The antibody Fv covers a patch of the flagellar protein FlgN from Cytophagales made up of a loop and the helical surfaces beside it. Every structure and binding outcome here is computed, and nothing has been measured.

Target: MQPRPLPALQQLQQLHDQLLGLSAYLAADQQVMLRLCREAPAELTRLAGLGLTEGWRRQVRASQELLELACREAAQPQPQWQLVLSALKGALYPWAHLPPPRREPFNPVGPHF

Starting Fv: VH: QVQLQQSGAELVKPGASVKLSCKASGYNLLLYFMQWVKQRPGQGLEWIGEILFLFGLKNYNQKFKGKATLTVDTSSSTAYMQLSSLTSEDSAVYYCANIDTVINYWGQGTTLTVSS VL: DVVMTQTPLSLPVSLGDQASISCRSSQSLLNSNGNNLLHWYLQKPGQSPKLLIYKVSNRASGVPDRFSGSGSGTDFTLKISRVEAEDLGVYFCSQVVGGPPTFGGGTKLEIK

The two are predicted to dock like this:
Amino acid sequence: MQPRPLPALQQLQQLHDQLLGLSAYLAADQQVMLRLCREAPAELTRLAGLGLTEGWRRQVRASQELLELACREAAQPQPQWQLVLSALKGALYPWAHLPPPRREPFNPVGPHF
Amino acid sequence: QVQLQQSGAELVKPGASVKLSCKASGYNLLLYFMQWVKQRPGQGLEWIGEILFLFGLKNYNQKFKGKATLTVDTSSSTAYMQLSSLTSEDSAVYYCANIDTVINYWGQGTTLTVSS
Amino acid sequence: DVVMTQTPLSLPVSLGDQASISCRSSQSLLNSNGNNLLHWYLQKPGQSPKLLIYKVSNRASGVPDRFSGSGSGTDFTLKISRVEAEDLGVYFCSQVVGGPPTFGGGTKLEIK
């Protein structure tokens, strides 16, 4: 019997879906990126609290660091929106393509940067 | 001003591997994903995968997992795609591209011919 | 994977004619932000693809207003009001909503 989908993972996947087709050069899309910066941190914190594998915890920390970078940049007077978008994608991408969680929700690869 | 310069045509035998390159120049391309696209004659376009220079993050079309391996050398602003276990089905033109919805830069393409 | 079906495969025209190209997707291309993520590319002979229309109806920079796109959900159309010689080549639709981005099989616009 497969475990039930984690609500935080489902939410992160929905947030990743909102990144699809965004452009760093369109003001409406910049507003979507700002909203994602506000919403995504809580979901990553919920995933971090689950205490799963070492690979899972390492990926959560990497995603949190990228999300923090995105949010800090988005708060600048003249943001580099390409950096914001790239960092948001990096933070959310590892979660978007996972099958339902199985204790080790994805292969903890070596350097993936 | 942005340029994506791809490596030259390759003629290889079935079963071999090949490594294609894409050198980026222009503005700060570390902030964008580099995509790879396959085009066979009469078959249209297939998205292979993408890699983000700044973070080395990769995303593959499942169809190409095990076939394609994407890497990047940030010091030379060069992306690479290795194709393994080549068959005649891998004969195609391969593009690197830097695609935002509004911004679209494509390399000139590399023709790969796999022939016995 | 989302399947993108273009018709016709070949579209012979005379210069000055109107041209119409259809693209259908196997699932809705409407995303959670309310955008249909359907794009059109033109590949001229000997060239790489070039973005023509993004998000159904928005012309990319430098694209003449004789190009227009319409549609929603699963059915989309590209129209060229008066074909010029520079418009010849292969047109592709693409989607970025579900799974890997996928492309239509192409429509070759050529002179009769």
């Amino acid at each position: 019997m497969q475990p039930r989908p984690l609500p935080a993972l489902q939410q992160l996947q929905q947030l990743h879906d909102q990144l699809l087709g965004l452009s760093a050069y369109l003001a409406a899309d910049q507003q979507v990126m700002l909203r994602l910066c506000r919403e995504a941190p809580a979901e990553l914190t919920r995933l971090a609290g689950l205490g799963l594998t070492e690979g899972w915890r390492r990926q959560v920390r990497a995603s949190q660091e990228l999300l923090e970078l995105a949010c800090r940049e988005a708060a600048q007077p003249q943001p580099q929106w390409q950096l914001v978008l790239s960092a948001l994608k990096g933070a959310l991408y590892p979660w978007a393509h996972l099958p339902p969680p199985r204790r080790e929700p994805f292969n903890p690869v070596g350097p993936h940067f | 001003q942005v340029q994506l310069q791809q490596s030259g045509a390759e003629l290889v035998k079935p079963g071999a591997s090949v490594k294609l390159s894409c050198k980026a120049s222009g503005y700060n391309l570390l902030l964008y994903f580099m995509q790879w696209v396959k085009q066979r004659p009469g078959q249209g376009l297939e998205w292979i995968g993408e890699i983000l220079f700044l973070f080395g993050l990769k995303n593959y079309n499942q169809k190409f997992k095990g076939k394609a391996t994407l890497t990047v050398d940030t010091s030379s602003s060069t992306a690479y795609m290795q194709l393994s276990s080549l068959t005649s089905e891998d004969s195609a033109v391969y593009y690197c591209a830097n695609i935002d919805t509004v911004i679209n830069y494509w390399g000139q393409g590399t023709t790969l011919t796999v022939s016995s | 994977d989302v399947v993108m079906t273009q018709t016709p495969l070949s579209l012979p025209v005379s210069l000055g004619d109107q041209a119409s190209i259809s693209c259908r997707s196997s699932q809705s291309l409407l995303n959670s932000n309310g955008n249909n993520l359907l794009h059109w590319y033109l590949q001229k002979p000997g060239q790489s693809p070039k973005l023509l229309i993004y998000k159904v109806s928005n012309r990319a920079s430098g694209v003449p207003d004789r190009f227009s796109g319409s549609g929603s959900g699963t059915d989309f159309t590209l129209k060229i009001s008066r074909v010029e010689a520079e418009d010849l080549g292969v047109y592709f639709c693409s989607q970025v909503v579900g799974g890997p981005p996928t492309f239509g099989g192409g429509t070759k616009l050529e002179i009769k």

Numbering is sequential along each chain, not by an antibody scheme. Each mutant is built on and compared with the reference, meaning the best design so far.

## Mutant 1: heavy-chain 57

Heavy-chain Leu57, which grazes target Gly90, goes to Met. If this swap is introduced, binding is predicted to weaken. Met sits more closely against Gly90, so the contacts don't explain the loss.

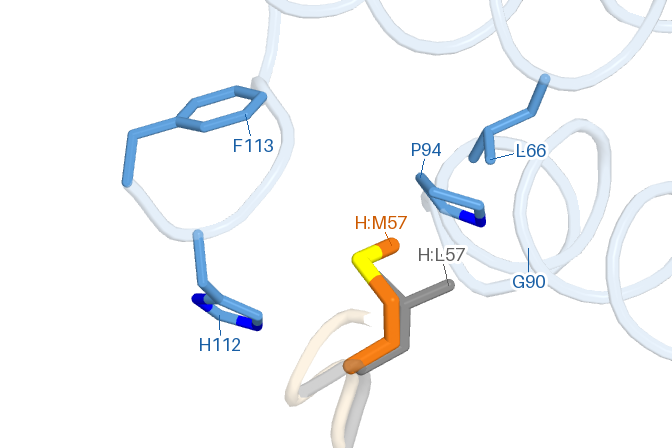
Heavy-chain Leu57 (gray) to Met (orange), with target residues including Leu66, Gly90 and Pro94 in blue. Only one of the repeated predictions is pictured each time, with dashes for its possible hydrogen bonds; the description keeps to bonds found in a majority of the models.

## Mutant 2: heavy-chain 33

Heavy-chain Phe33, resting against target Lys89, goes to Trp. Bottom line: improved predicted binding, and a new reference. Trp contacts target Ser86, Lys89 and Gly90 and hydrogen-bonds to the Ser86 backbone, while heavy-chain Glu50 gains a salt bridge to Lys89. The indole probably helps by offering a broader ring and an NH donor that Phe lacks.

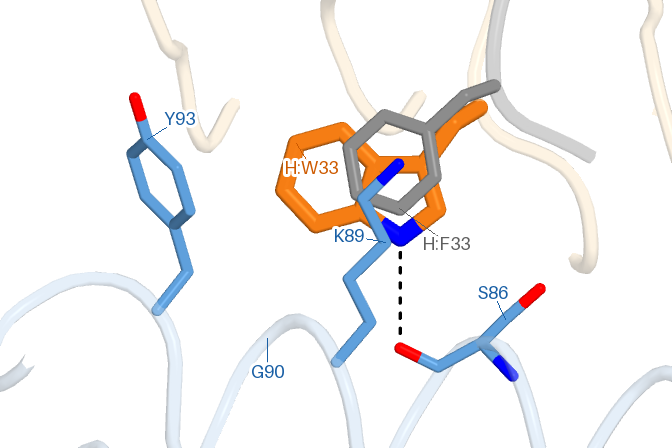
Heavy-chain Phe33 to Trp, with target Ser86, Lys89, Gly90 and Tyr93.

## Mutant 3: light-chain 99

Light-chain Gly99, with no consistent target contact, goes to Gln. Under this swap, modelled binding is better, so it joins the reference. Gln only brushes target Leu20 and His97. Heavy-chain Thr101 gains contact with target Ser23, but hydrogen bonds to target Tyr25 and Asp17 disappear, leaving no clear explanation.

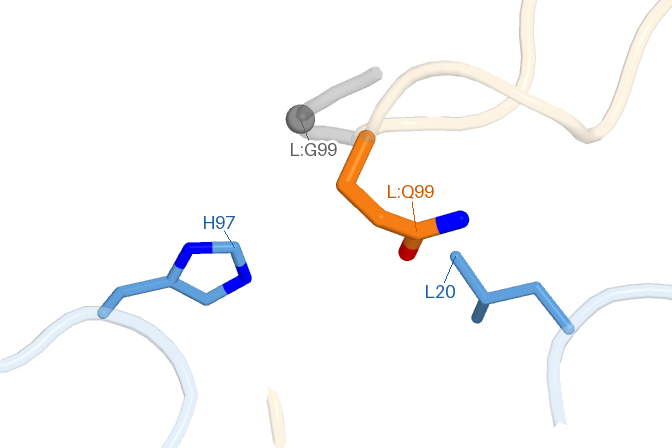
Light-chain Gly99 to Gln, with target Leu20 and His97.

## Mutant 4: heavy-chain 100

Heavy-chain Asp100 goes to Ile. The Asp lies against target Ser23 and Tyr25 and hydrogen-bonds to Ser23 and the Ala24 backbone. Predicted engagement of the target wanes. Ile only skims target Gly21 and Lys89, and heavy-chain Thr101 loses its hydrogen bonds to the loop. A hydrocarbon side chain presumably can't anchor the loop's polar groups.

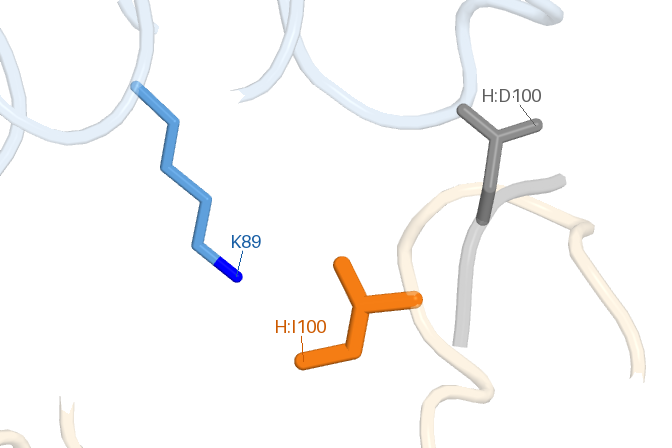
Heavy-chain Asp100 to Ile, with target Lys89 and the old binder overlaid on the new pose.

## Mutant 5: heavy-chain 32

Heavy-chain Tyr32, which leans on target Gln82, goes to Asp. So here's the deal: predicted binding is far worse. Asp hardly reaches target Gln82 or Ser86, and heavy-chain Thr101 and Val102 lose loop contacts. The ring may support its neighbors as well as filling space.

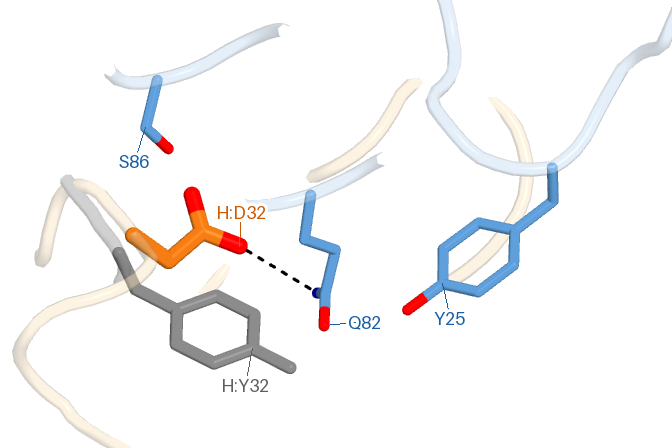
Heavy-chain Tyr32 to Asp, with target Tyr25, Gln82 and Ser86.

## Mutant 6: heavy-chain 100 again

Heavy-chain Asp100, partner to target Ser23, Ala24 and Tyr25, goes to Trp. Evaluated computationally, the swap hurts binding badly. The pose shifts, Trp just grazes target Lys89, and heavy-chain Thr101 loses its loop hydrogen bonds. The indole likely neither fits nor replaces the carboxylate's bonds.

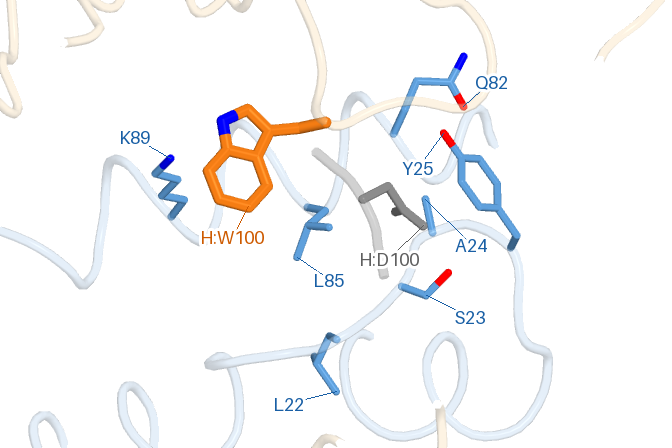
Heavy-chain Asp100 to Trp, with target Ser23, Ala24, Tyr25 and Lys89.

## Mutant 7: heavy-chain 31 and 101, light-chain 98

The swaps are heavy-chain Leu31 to Tyr, heavy-chain Thr101 to Phe and light-chain Gly98 to Gln. Leu contacts target Leu83 and Ser86, Thr touches Ser23 and hydrogen-bonds to the Gly21 and Leu22 backbone, and Gly has no stable partner. If all three go in, binding is expected to weaken sharply.

Tyr adds target Gln80 and Gln82, while Gln finds no partner. Phe rests on target Gly21 without hydrogen bonds, and heavy-chain Asp100 loses its bond to Ala24. The missing Thr hydroxyl is a plausible cause, though it isn't isolated.

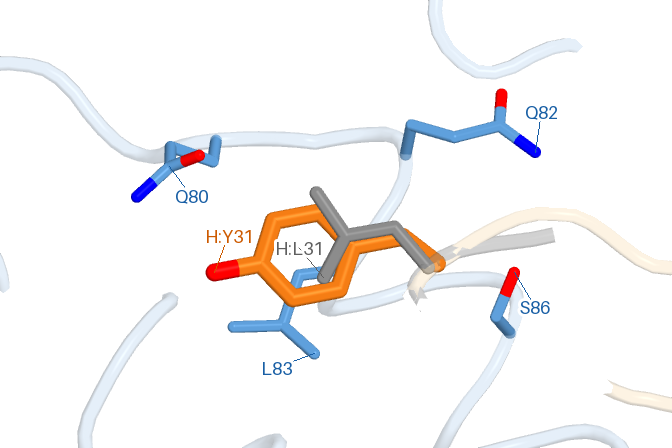
Heavy-chain Leu31 to Tyr, with target Gln80, Gln82, Leu83 and Ser86.

## Mutant 8: heavy-chain 33 and 50, light-chain 32

This combines heavy-chain Trp33 to Phe, heavy-chain Glu50 to Met and light-chain Ser32 to Leu. Trp contacts target Ser86, Lys89 and Tyr93, Glu pairs with Lys89, and Ser brushes Gln18. Bottom line: much poorer predicted binding.

Phe loses the hydrogen bond to target Ser86, Met trades the salt bridge for contact with Tyr93, and Leu meets Gln14 and Asp17. The pose moves, and heavy-chain Asp100 leaves target Ser23 and Ala24 for Lys89, perhaps drawn by its unpaired charge.

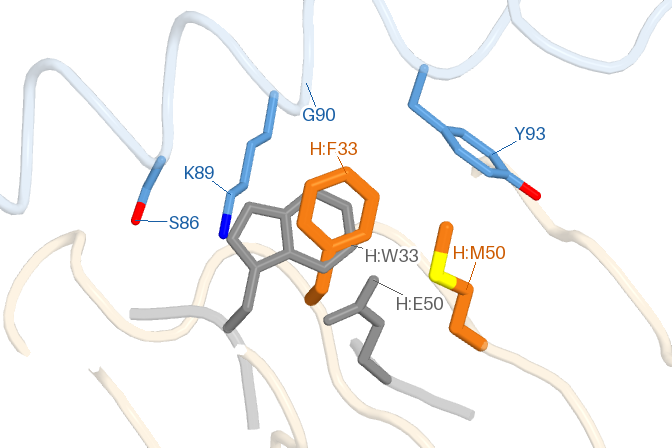
Heavy-chain Trp33 to Phe and Glu50 to Met, with target Ser86, Lys89 and Tyr93.

## Mutant 9: heavy-chain 31 and 52, light-chain 33

Here we have heavy-chain Leu31 to Phe, heavy-chain Leu52 to Met and light-chain Asn33 to Ser. Leu31 contacts target Leu83 and Ser86, Leu52 grazes Ser86, and Asn hydrogen-bonds to the Gln18 backbone. Under these swaps, predicted binding is better, and all three enter the reference.

Phe adds target Gln80, and Met settles against Leu66 and Ser86. Ser gives up the Gln18 bond, while light-chain Asn31 gains one to the target Asp17 backbone. Fuller packing on the helices may explain the gain, but no single swap can be credited.

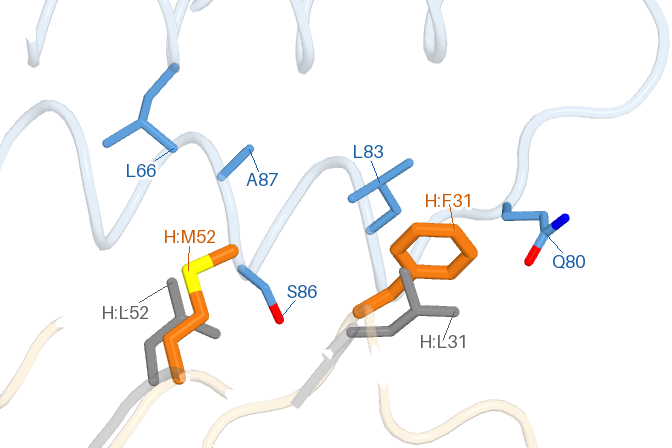
Heavy-chain Leu31 to Phe and Leu52 to Met, with target Leu66, Gln80, Leu83 and Ser86.

## Mutant 10: heavy-chain 31 and 100, light-chain 33

The swaps are heavy-chain Phe31 to Tyr, heavy-chain Asp100 to Ile and light-chain Ser33 to Asn. Phe contacts target Gln80, Leu83 and Ser86, Asp holds Ser23 through Tyr25, and Ser skims Asp17 and Gln18. Modelled engagement falls steeply. Tyr adds target Gln82 and Asn regains the Gln18 bond, but Ile makes no lasting contact, which probably outweighs both.

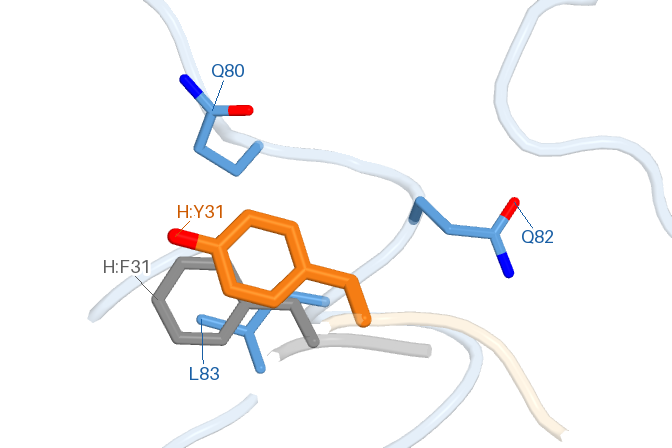
Heavy-chain Phe31 to Tyr, with target Gln80, Gln82 and Leu83.

## Mutant 11: heavy-chain 31, 100 and 101

Heavy-chain Phe31 goes to Tyr, Asp100 to Ile and Thr101 to Phe. The first contacts target Gln80, Leu83 and Ser86, and the other two hold Gly21 through Tyr25. The deal here is worse predicted binding. Tyr lies on target Leu69 and Leu83, Ile makes only glancing contacts, and the new Phe turns to Leu85 and Lys89. Lost loop hydrogen bonds are the likely cost.

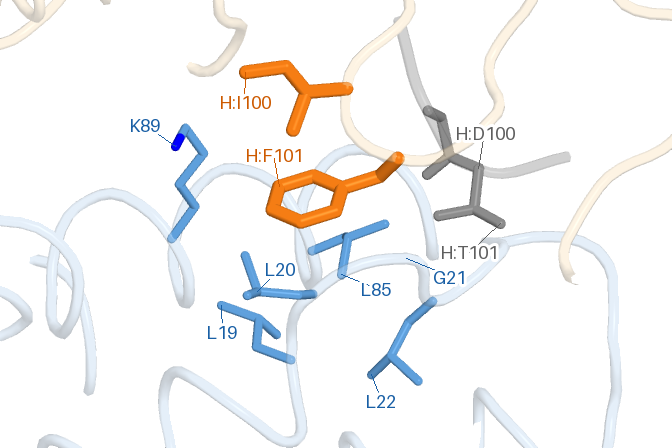
Heavy-chain Thr101 to Phe and Asp100 to Ile, with target Gly21, Leu85 and Lys89 and the old binder overlaid on the new pose.

## Mutant 12: heavy-chain 103

Heavy-chain Ile103, lying against target Tyr25, goes to Gly. On evaluation, this greatly hurts predicted binding. Gly loses that contact, and heavy-chain Asp100 switches from target Ser23 and Ala24 to Lys89. Ile's bulk, or its stiffer backbone, may keep CDR-H3 aligned with the loop.

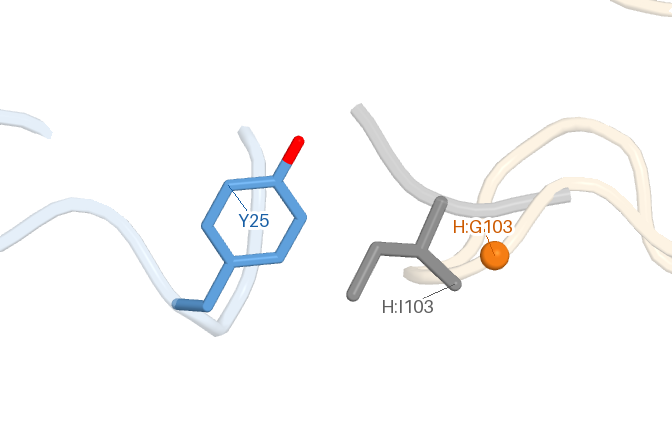
Heavy-chain Ile103 to Gly, with target Tyr25.

## Mutant 13: heavy-chain 33, light-chain 32 and 97

Heavy-chain Trp33 goes to Gln, light-chain Ser32 to Met and light-chain Val97 to Ser. Trp covers target Ser86, Lys89 and Gly90, Ser32 hydrogen-bonds to Asp17, and Val brushes Leu20. If these are introduced, binding is predicted to weaken greatly. All three replacements make only light contact, and the heavy-chain Glu50 salt bridge breaks. Losing the indole and the Asp17 bonds could both matter.

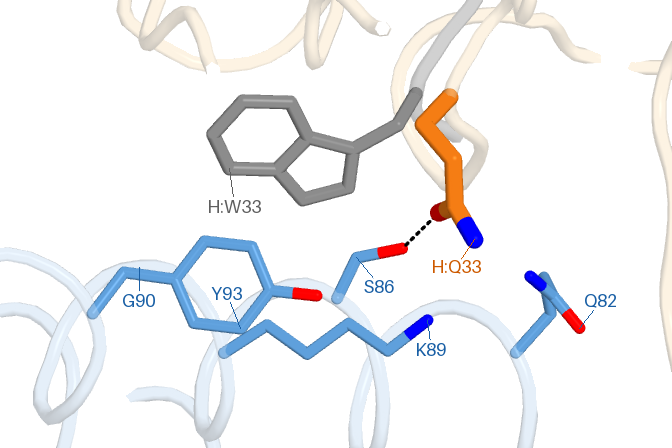
Heavy-chain Trp33 to Gln, with target Ser86, Lys89 and Gly90.

## Mutant 14: heavy-chain 58, 100 and 103

Heavy-chain Lys58 goes to Thr, Asp100 to Gly and Ile103 to Leu. Lys has no regular partner, Asp bonds to target Ser23 and Ala24, and Ile touches Tyr25. Bottom line: far poorer computed binding. Leu keeps the Tyr25 contact, while Thr and Gly make none, so the missing carboxylate is the likeliest culprit.

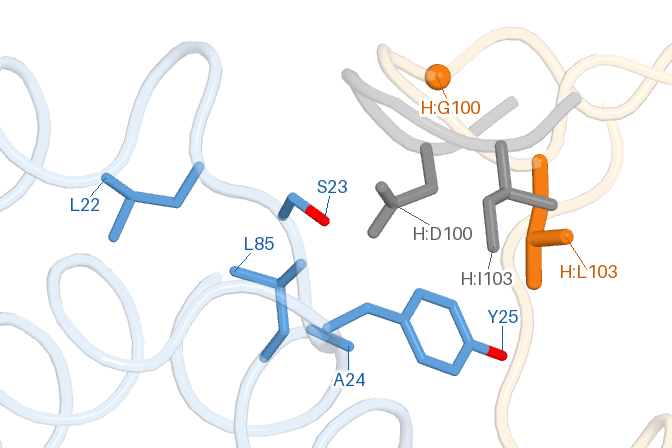
Heavy-chain Asp100 to Gly and Ile103 to Leu, with target Ser23, Ala24 and Tyr25.

## Mutant 15: heavy-chain 32 again

Heavy-chain Tyr32, still against target Gln82 in the current reference, goes to Asp. Under this swap, predicted binding is far worse. Asp only grazes target Ser86, the pose shifts, and neighbors lose packing against Leu69, Gln80 and Ser86. This again suggests a supporting role for the ring.

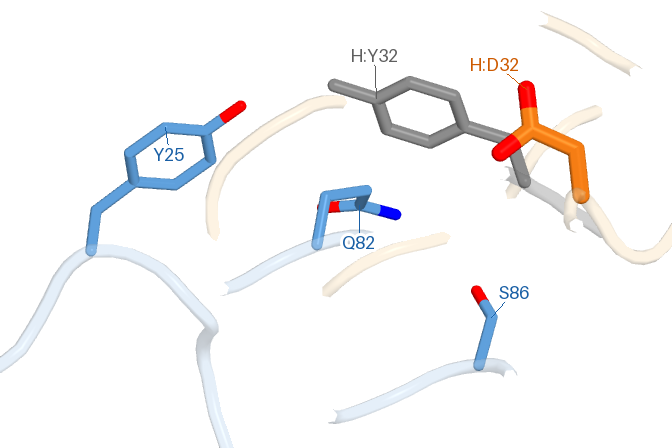
Heavy-chain Tyr32 to Asp, with target Tyr25, Gln82 and Ser86.

## Mutant 16: heavy-chain 54

Heavy-chain Leu54, in faint contact with target Leu69, goes to Tyr. Predicted engagement drops sharply. Tyr finds no steady partner, and heavy-chain Phe31, Met52 and Phe55 each lose a contact, though others form. The larger ring may disturb how CDR-H2 sits.

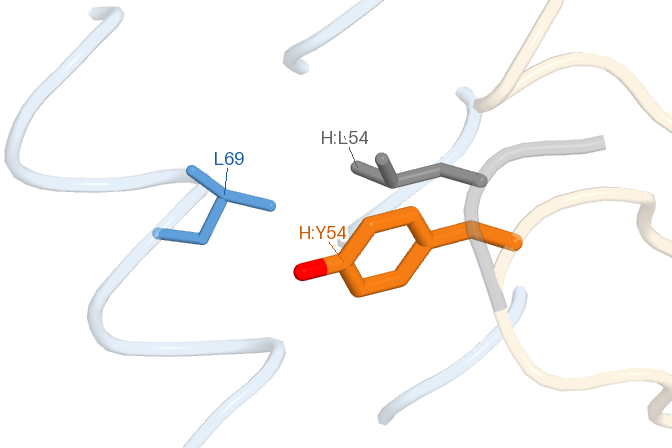
Heavy-chain Leu54 to Tyr, with target Leu69.

## Mutant 17: heavy-chain 59 and 100, light-chain 32

The swaps are heavy-chain Asn59 to Ser, heavy-chain Asp100 to Val and light-chain Ser32 to Asn. The originals contact target Tyr93, Ser23 through Tyr25, and Asp17, respectively. So here's the deal: this mutant is expected to bind far worse. Its pose is too uncertain to read contacts from, though the result fits the other Asp100 replacements.

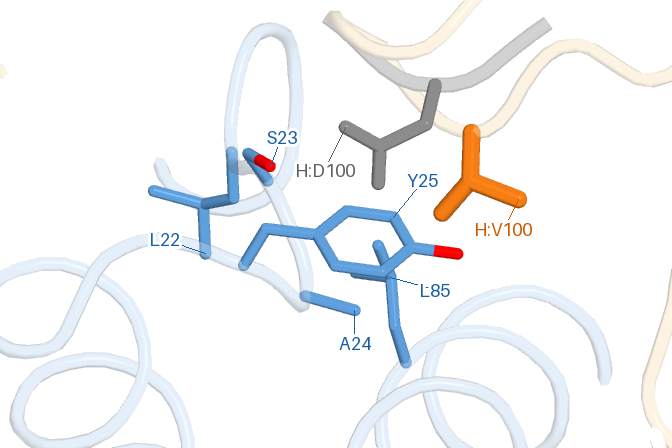
Heavy-chain Asp100 to Val, overlaid on the earlier design's pose, with target Ser23, Ala24 and Tyr25.

## What the predictions favor

The best design is mutant 9, predicted to bind far better than the start. It carries heavy-chain Leu31 to Phe, Phe33 to Trp and Leu52 to Met, plus light-chain Asn33 to Ser and Gly99 to Gln.

Final Fv: VH: QVQLQQSGAELVKPGASVKLSCKASGYNLLFYWMQWVKQRPGQGLEWIGEIMFLFGLKNYNQKFKGKATLTVDTSSSTAYMQLSSLTSEDSAVYYCANIDTVINYWGQGTTLTVSS VL: DVVMTQTPLSLPVSLGDQASISCRSSQSLLNSSGNNLLHWYLQKPGQSPKLLIYKVSNRASGVPDRFSGSGSGTDFTLKISRVEAEDLGVYFCSQVVGQPPTFGGGTKLEIK

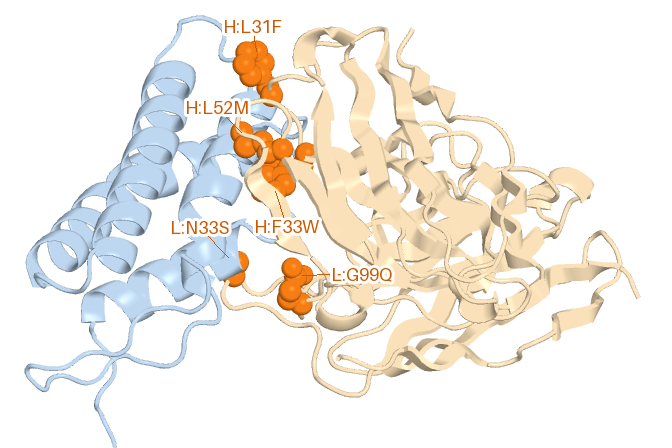
The final complex, with the target pale blue, the binder pale orange and side chains changed from the start as orange spheres.

At the target loop, the predictions favor small hydrogen-bonding side chains, heavy-chain Asp100 and Thr101, with hydrophobic heavy-chain Ile103 against target Tyr25. On the helices, they favor aromatic heavy-chain Tyr32 and Trp33, with acidic heavy-chain Glu50 pairing with target Lys89. Heavy-chain Phe31 and Met52 and light-chain Ser33 are supported only as a set, and light-chain Gln99 helps for unclear reasons.

They disfavor hydrophobic residues at heavy-chain 100, Asp at 32, Gly at 103, Tyr at 54 and Met at 57. Above all, avoid trading the loop's hydrogen bonds for extra packing, since every mutant that does so is predicted to bind worse.